Reshaping a minibinder for a UPF0102 protein

The target is UPF0102 protein A2586_03105, from the Parcubacteria group: MNTVGVLGEDLATHYLEERSYSILDRNFREKFGEIDIIAKSPDGILVFVEVKTLFYKKNLPDETGNSNRQFDILSPQDEMTQSKIRKLYRVCEFYARKYEKLIDEERGWQIDFIGISVFDMNPKNEDDVIIAHYENIAG

The starting binder, 69 residues long: MTPNEQAAEIYMQFIDERDELKKKLSGEEYKKEIKKLAEKYLDKLNKVPETEPVAPLVAYVLQVEIDAQ

Structure prediction before any mutation:
């Protein structure tokens, strides 16, 4: 896993902890897939979290021609294709069956996505890092 | 080393020391020490050019760690 991935996962971990999630595991790996973060929500739901971080440049005032790169840049959630969601679901289902004692029968489990968009090289400006949390993306 | 690589190495060193603190400390003592550690690595990062995006992101994440304490 590259350093941007590590930074994004640490940031997502802080984001979740700030919202009273308990982090149970990170970087769970099997031969058919991996899970970035495994957490328990404050409501007792077992949550498998996929994290993606993308870098963008803000408006380029000197840009010429027909290219409008702001509208052509994919958001982090656009990386979650139907095929990727199916693959992620399979490894999460494997985990849930293997560790079924972690699952509250009433609350179950779900897959979430955290997208981190970095727009500038000055991260102390809060508007330059956008964290978007999408809950229950496979259900 | 590029600025991205320099920043990456600094953050990986922070992670290594963070893992050692977690083995030794907990509770309020951990909170005090992890804040000092993040501040130390943020200071180290000041020497890395911010011409590439990883250094600013490392700075942001270290600041989030400081503020969480």
């Amino acid at each position: 896993m590259n350093t941007v991935g590590v930074l994004g996962e640490d940031l997502a971990t802080h984001y979740l902890e700030e919202r009273s999630y308990s982090i149970l595991d990170r970087n769970f790996r099997e031969k058919f897939g991996e899970i970035d973060i495994i957490a328990k929500s404050p409501d007792g739901i077992l949550v498998f979290v996929e994290v993606k971080t993308l870098f963008y440049k803000k408006n380029l005032p000197d840009e010429t021609g027909n290219s409008n790169r702001q509208f052509d840049i994919l958001s982090p959630q656009d990386e979650m294709t139907q095929s990727k969601i199916r693959k992620l679901y399979r490894v999460c289902e494997f985990y849930a069956r293997k560790y079924e004692k972690l699952i509250d029968e009433e609350r179950g489990w779900q897959i979430d996505f955290i997208g981190i968009s970095v727009f500038d090289m000055n991260p102390k400006n809060e508007d330059d890092v956008i964290i978007a949390h999408y809950e229950n993306i496979a259900g | 080393m590029t600025p991205n690589e320099q920043a990456a190495e600094i953050y990986m060193q922070f992670i290594d020391e963070r893992d050692e603190l977690k083995k030794k400390l907990s509770g309020e003592e951990y909170k005090k020490e992890i804040k000092k550690l993040a501040e130390k690595y943020l200071d180290k990062l000041n020497k890395v050019p911010e011409t590439e995006p990883v250094a600013p992101l490392v700075a942001y994440v270290l600041q989030v760690e400081i503020d969480a304490q």

The site centres on the target's first helix, which presents Thr3, Val6, Leu7, Asp10, Leu11 and His14. Nearby are the strand residues Phe55, Val118 and Val129, and a loop running from Met121 to Glu126. The binder meets this surface with its first and third helices.

All structures and outcomes here come from model predictions, not experiments. Each round makes replacements in the current lead, the best binder so far, and is compared with it.

Would Glu52 to Ala, Pro53 to Tyr and Val61 to Phe together be a step backward? Yes, predicted binding worsens sharply, and no reliable complex emerges. Glu52 only grazes the target's Met121, while Pro53 rests on its Phe55, and Val61 on its Leu7 and Leu11. The new rings may crowd these hydrophobic contacts, but we cannot single out one replacement.

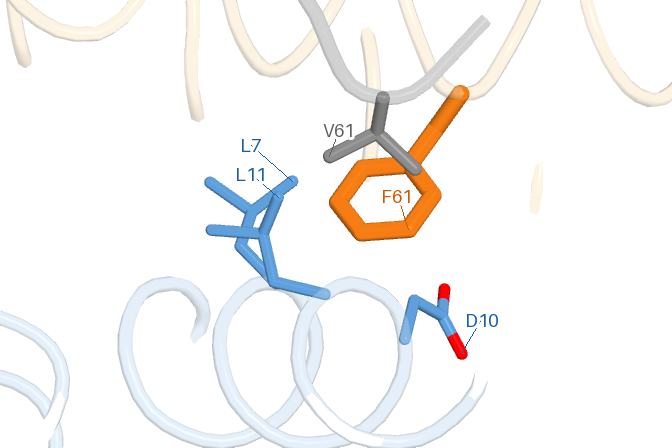
Val61 to Phe near the target's Leu7, Asp10 and Leu11, with the old side chain gray, the new one orange and target residues blue. In every panel, a dashed line is a polar contact in that particular model; the description keeps to bonds found in a majority of the models.

Do Met12 to Gln, Glu50 to Gln and Leu57 to Met add up to a gain in predicted affinity? Yes, it improves, and this becomes the current lead. Met57 covers the target's Leu7, Phe55 and Val118, as leucine did. Positions 12 and 50 give up faint touches on the target's Thr3 and Met121. These contacts neither explain the gain nor say which replacement supplies it.

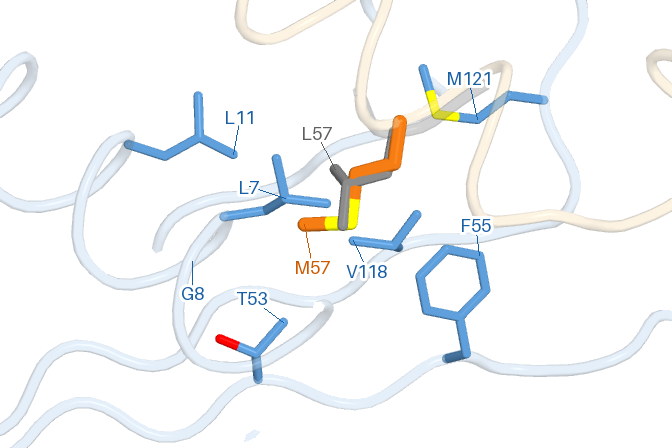
Leu57 to Met among the target's Leu7, Phe55 and Val118.

Can you tell me whether Pro56 to Leu, in the third helix, affects predicted binding? It doesn't appear to, so proline stays. The position trades the target's Met121 for Asp128, and the binder shifts. Its first helix gains contacts with the target's Thr3 and Val6, while Tyr11 leaves Val6 and Val64 leaves the target's Leu11. Gains and losses may roughly cancel.

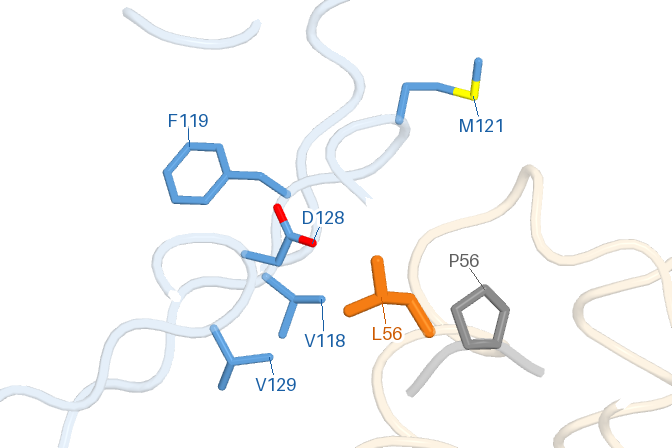
Pro56 to Leu near the target's Met121 and Asp128.

Do Arg18 to Gln, Met57 to Leu and Val61 to Phe strengthen or weaken the modelled complex? They weaken it greatly, leaving no trustworthy placement. Glutamine cannot keep Arg18's salt bridge to the target's Asp10, and phenylalanine again brings bulk where valine meets the target's Leu7 and Leu11. Either could be responsible, while Leu57 merely restores the starting residue.

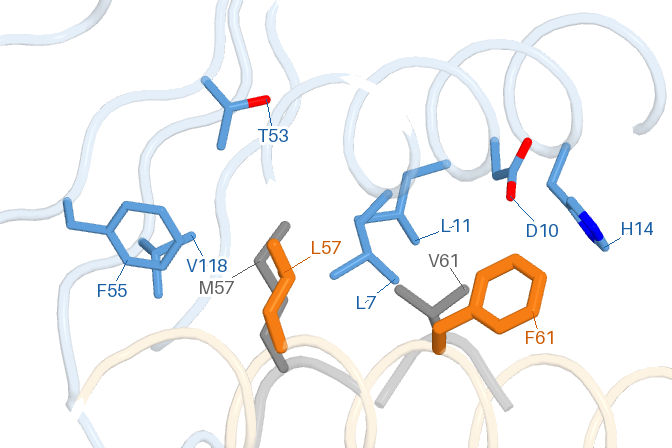
Met57 to Leu and Val61 to Phe beside the target's Leu7, Leu11 and Phe55.

Would Glu65 to Asp set the binder back? Yes, predicted binding is far worse, with no dependable structure for the complex. Glu65, on the third helix, hydrogen bonds to the target's His14. Aspartate keeps the charge but is a carbon shorter, so it may hold that charge in a less suitable place.

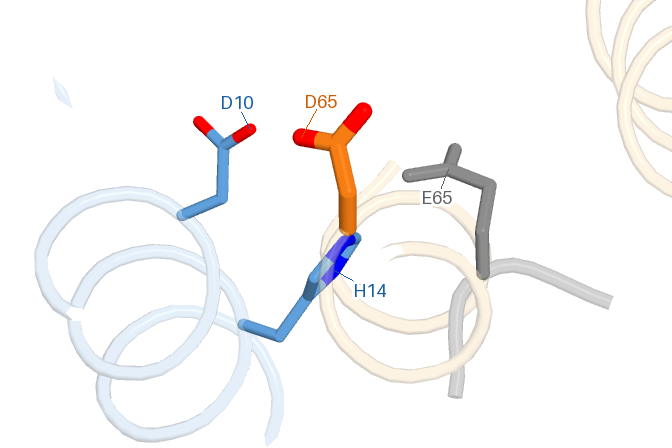
Val-to-helix context aside, Glu65 to Asp is laid onto the earlier design's pose near the target's Asp10 and His14.

Is Val54 to Ile a gain-of-affinity replacement in the model? Yes, computed affinity improves, and we have a new lead. Valine, on the third helix, brushes the target's Thr3 and Leu7, whereas isoleucine brushes Thr3 and Val4. The extra carbon may fill the edge of the interface better, though such light contacts are thin evidence.

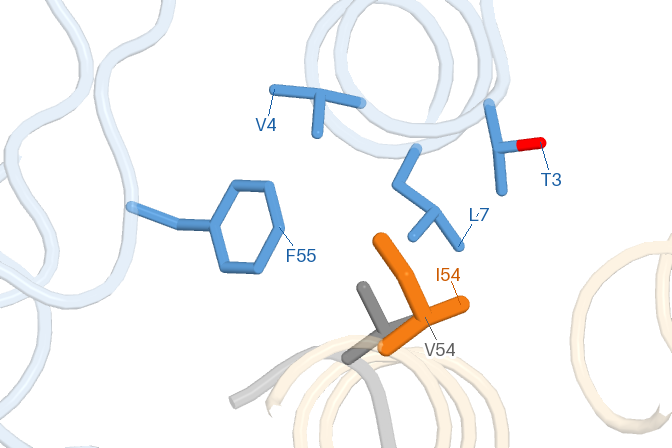
Val54 to Ile near the target's Thr3, Val4 and Leu7.

Does Gln12 to Met, in the first helix, affect how the binder binds? It seems to: predicted binding weakens greatly, so glutamine stays. Neither side chain holds a lasting contact with the target, yet Pro56 loses the target's Asn122 and Tyr60 loses its Pro123. The effect looks indirect, and it hints that Gln12 contributed to the second round's gain.

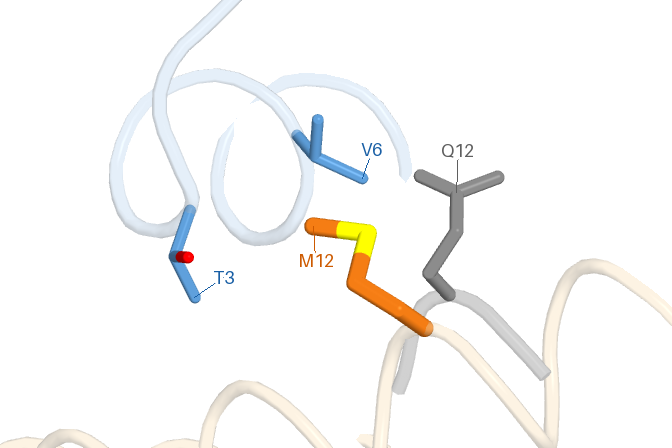
Gln12 to Met near the target's Thr3 and Val6.

Does Met57 to Leu, on its own, strengthen or weaken the modelled complex? It does neither, and the lead keeps methionine. Both side chains lie against the target's Leu7, Phe55 and Val118, so this greasy patch seems to accept either. That makes position 57 an unlikely source of the second round's gain or the fourth round's loss.

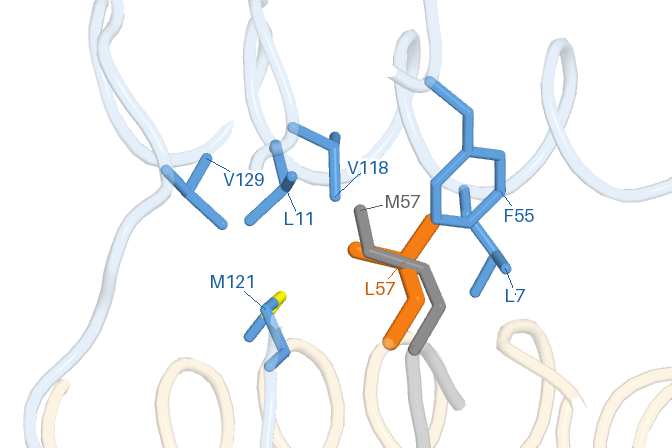
Met57 to Leu among the target's Leu7, Phe55 and Val118.

Would Val58 to Ala be a step backward? No, the prediction is a step forward, and it becomes the current lead. Alanine still touches the target's Leu7, as valine did, while Tyr11 gains packing against the target's Asp10 and Glu65 against its His14. A smaller side chain may let the helices settle closer, and alanine also suits a helix better than valine does.

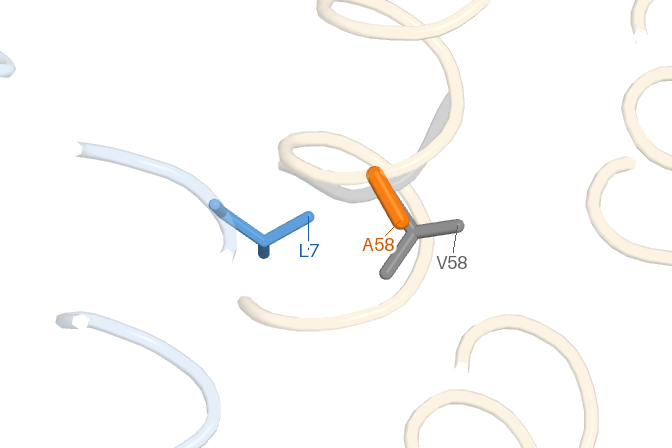
Val58 to Ala beside the target's Leu7.

Is Tyr11 to Trp a replacement that raises predicted affinity? No, it cuts it sharply. Tyrosine reaches from the binder's first helix across the target's Val6, Leu7 and Asp10, and hydrogen bonds to Asp10. Tryptophan keeps only Leu7. With a larger ring and no hydroxyl, it apparently cannot provide the same blend of packing and polar contact.

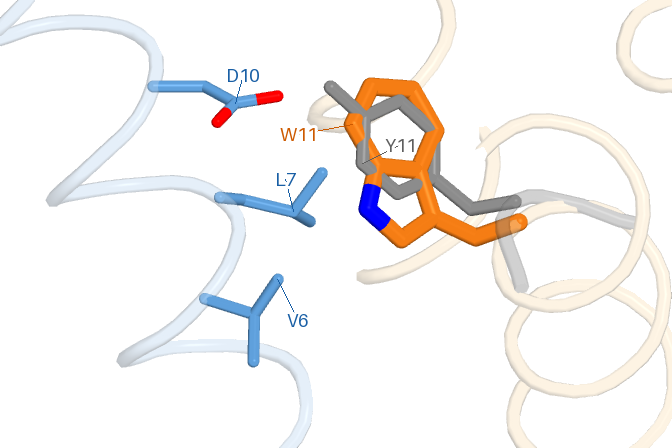
Tyr11 to Trp beside the target's Val6, Leu7 and Asp10.

Can you tell me whether Tyr60 to Glu changes predicted binding? It seems to: binding weakens in the model. Tyrosine spans the target's Leu11, Val129 and the loop from Pro123 to Asn125, whereas glutamate finds no stable partner. The binder shifts, and its first helix exchanges some contacts for others around the target's Thr3 and Val6. A charged side chain is probably a poor substitute for that broad ring.

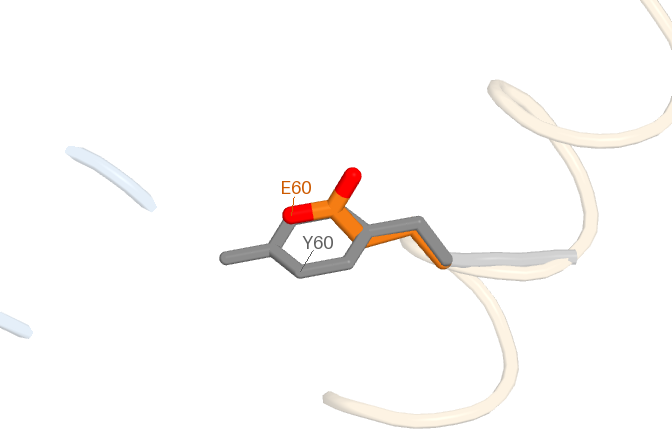
Tyr60 to Glu, with the old binder laid onto the new pose and no target residue close enough to draw.

Do Tyr11 to Ile, Pro53 to Val and Ile54 to Asp strengthen or weaken the modelled complex? They weaken it severely, and the binder cannot be placed with confidence. Isoleucine cannot make Tyr11's hydrogen bond to the target's Asp10. Pro53 rests on the target's Phe55 and Met121, and aspartate puts a charge where Ile54 now packs against the target's Thr3. Any of these could contribute.

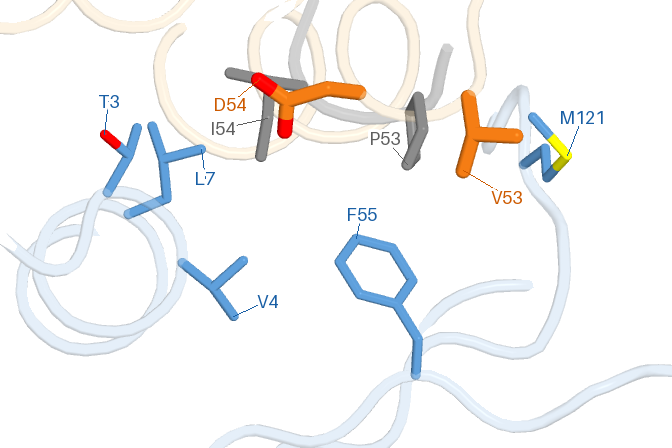
Ile54 to Asp and Pro53 to Val, laid onto the earlier design's pose near the target's Thr3, Phe55 and Met121.

Would Val61 to Ile cost the binder ground? Yes, predicted binding worsens. Isoleucine still meets the target's Leu7 and Leu11, and Ile54 picks up Leu7, but Tyr60 lets go of the target's Lys124 and Asn125. Even one extra carbon here may push the neighbouring tyrosine off the loop, which also fits the two losses involving phenylalanine.

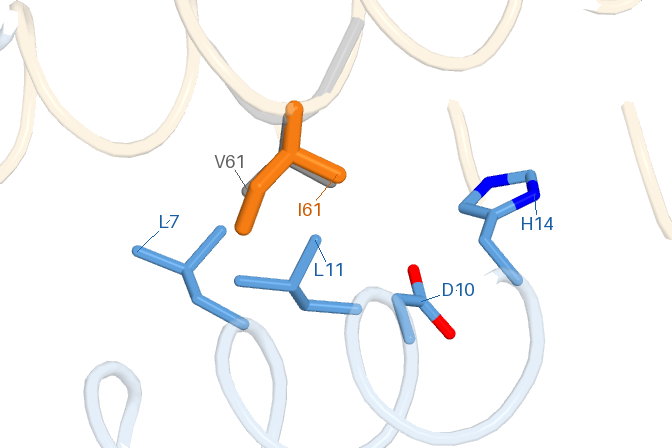
Val61 to Ile beside the target's Leu7 and Leu11.

Is Ala8 to Lys, in the first helix, a gain for computed affinity? No, that falls steeply. Both residues touch the target's Thr3, but with lysine the binder sits differently. A long, charged side chain may simply not fit where a methyl group allows a close approach.

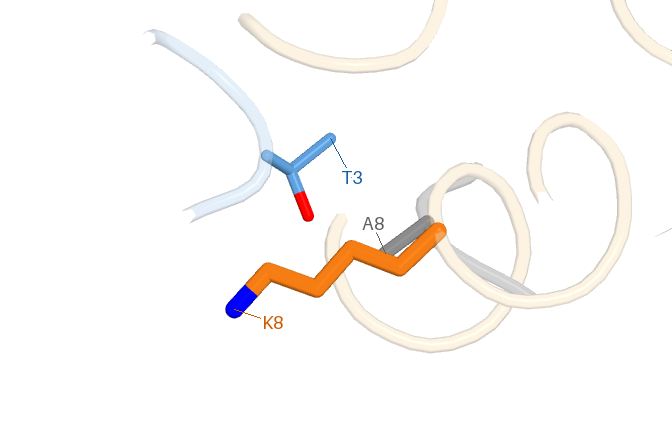
Ala8 to Lys beside the target's Thr3.

Do Arg18 to Met, Thr51 to Ser and Val61 to Ile affect how the binder binds? They seem to: predicted binding is far weaker, with no convincing arrangement of the pair. Methionine forfeits the salt bridge to the target's Asp10, while Thr51, in a binder loop, only skims the target's Met121. Ile61 alone costs less than this, so the other replacements probably add to the loss.

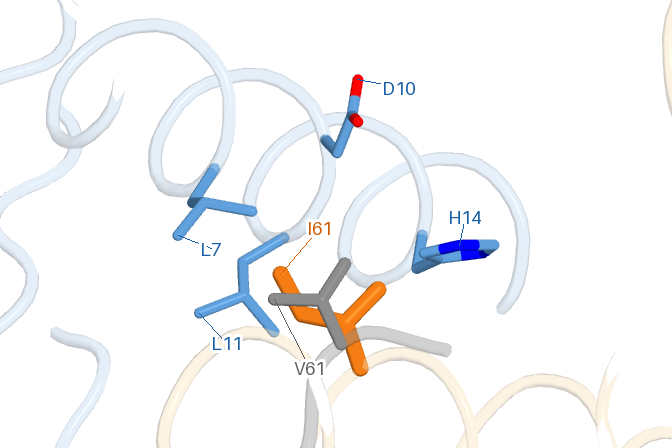
Val61 to Ile near the target's Leu7, Asp10, Leu11 and His14.

Does Glu65 to Asn strengthen or weaken the modelled complex? It does neither, and glutamate stays. Asparagine packs against the target's His14 without the hydrogen bond, and Met57 slips off the target's Phe55. Asparagine is about as short as aspartate, so lost reach alone seems not to explain the fifth round. A negative charge on a short side chain may be the trouble, although the lead has changed since then.

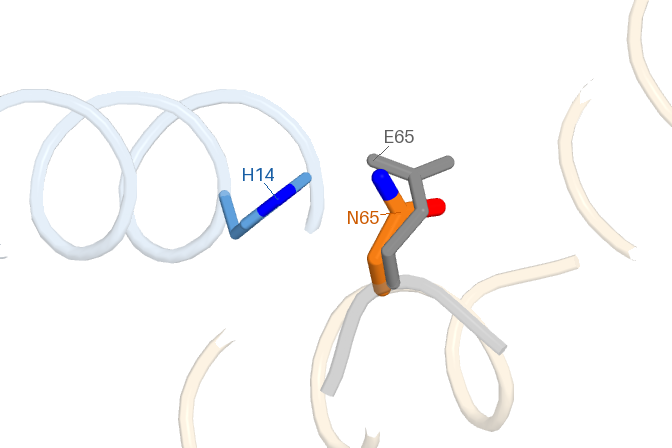
Glu65 to Asn beside the target's His14.

Would Pro53 to Leu be a step backward? No, the prediction is more like standing still, and the lead is unchanged. Leucine lies against the target's Phe55 and Met121, just as proline does. This spot on the third helix seems to need a nonpolar surface more than proline's rigid ring.

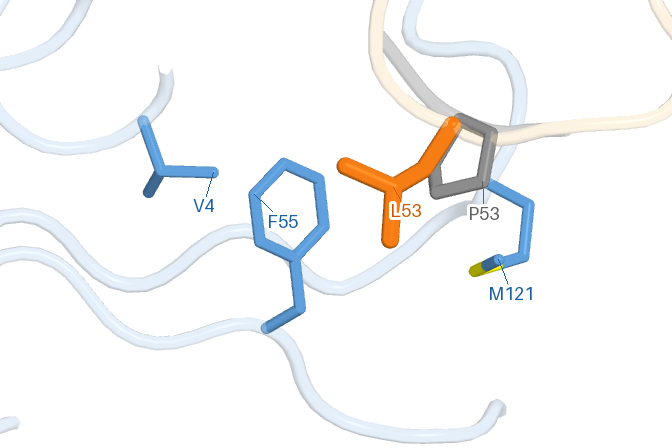
Pro53 to Leu beside the target's Phe55 and Met121.

Do Glu52 to Phe, Pro56 to Ala and Ala58 to Trp bring a gain in predicted affinity? No, they reduce it drastically, and no credible complex remains. Glu52 hardly reaches the target's Met121, while Pro56 rests on that residue and Asn122. Tryptophan is a plausible culprit, since a smaller residue helped at 58, against the target's Leu7, but it is not tested alone.

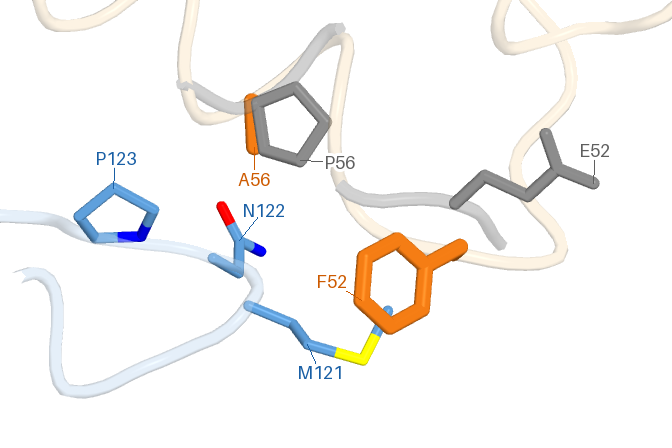
Glu52 to Phe and Pro56 to Ala, laid onto the earlier design's pose near the target's Met121, Asn122 and Pro123.

Can you tell me whether Arg18 to Glu, Ala58 to Leu and Val64 to Met affect predicted binding? They seem to: it is much weaker, and the binder's position becomes uncertain. Glutamate turns the salt bridge with the target's Asp10 into a likely repulsion. Leucine adds bulk against the target's Leu7, as methionine does against its Leu11 and His14. We cannot divide the blame.

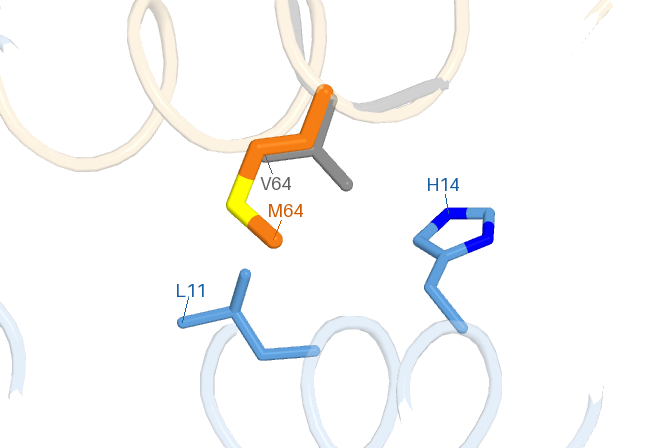
Val64 to Met, laid onto the earlier design's pose near the target's Leu11 and His14.

The best design overall is therefore the lead from the ninth round, carrying Met12 to Gln, Glu50 to Gln, Val54 to Ile, Leu57 to Met and Val58 to Ala. It is predicted to bind far better than the start, with a confidently modelled interface.

Its sequence is: MTPNEQAAEIYQQFIDERDELKKKLSGEEYKKEIKKLAEKYLDKLNKVPQTEPIAPMAAYVLQVEIDAQ

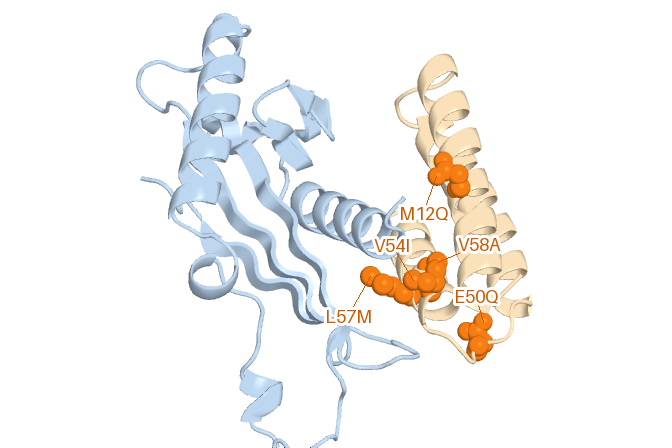
The final complex, with the target pale blue, the binder pale orange and side chains that differ from the start as orange spheres.

So what does this target want from a binder? The predictions favor a snug, nonpolar third helix over the target's Leu7, Leu11 and Phe55: proline or leucine at 53, isoleucine at 54, methionine or leucine at 57, alanine at 58 and valine at 61. They favor Tyr60 reaching the target's loop, with Pro56 and Val64 packing on either side, and glutamate or asparagine at 65 against the target's His14.

On the binder's first helix, they favor a small residue at 8, glutamine over methionine at 12, and Tyr11 hydrogen bonded to the target's Asp10. Arg18's salt bridge to that aspartate looks worth keeping despite the like charge of the target's Arg26 nearby, though it is only ever replaced alongside other residues.

They argue against lysine at 8, tryptophan at 11, glutamate at 60, aspartate at 65 and added bulk at 61, and probably at 58. In these models, a close fit counts for more than a bigger side chain.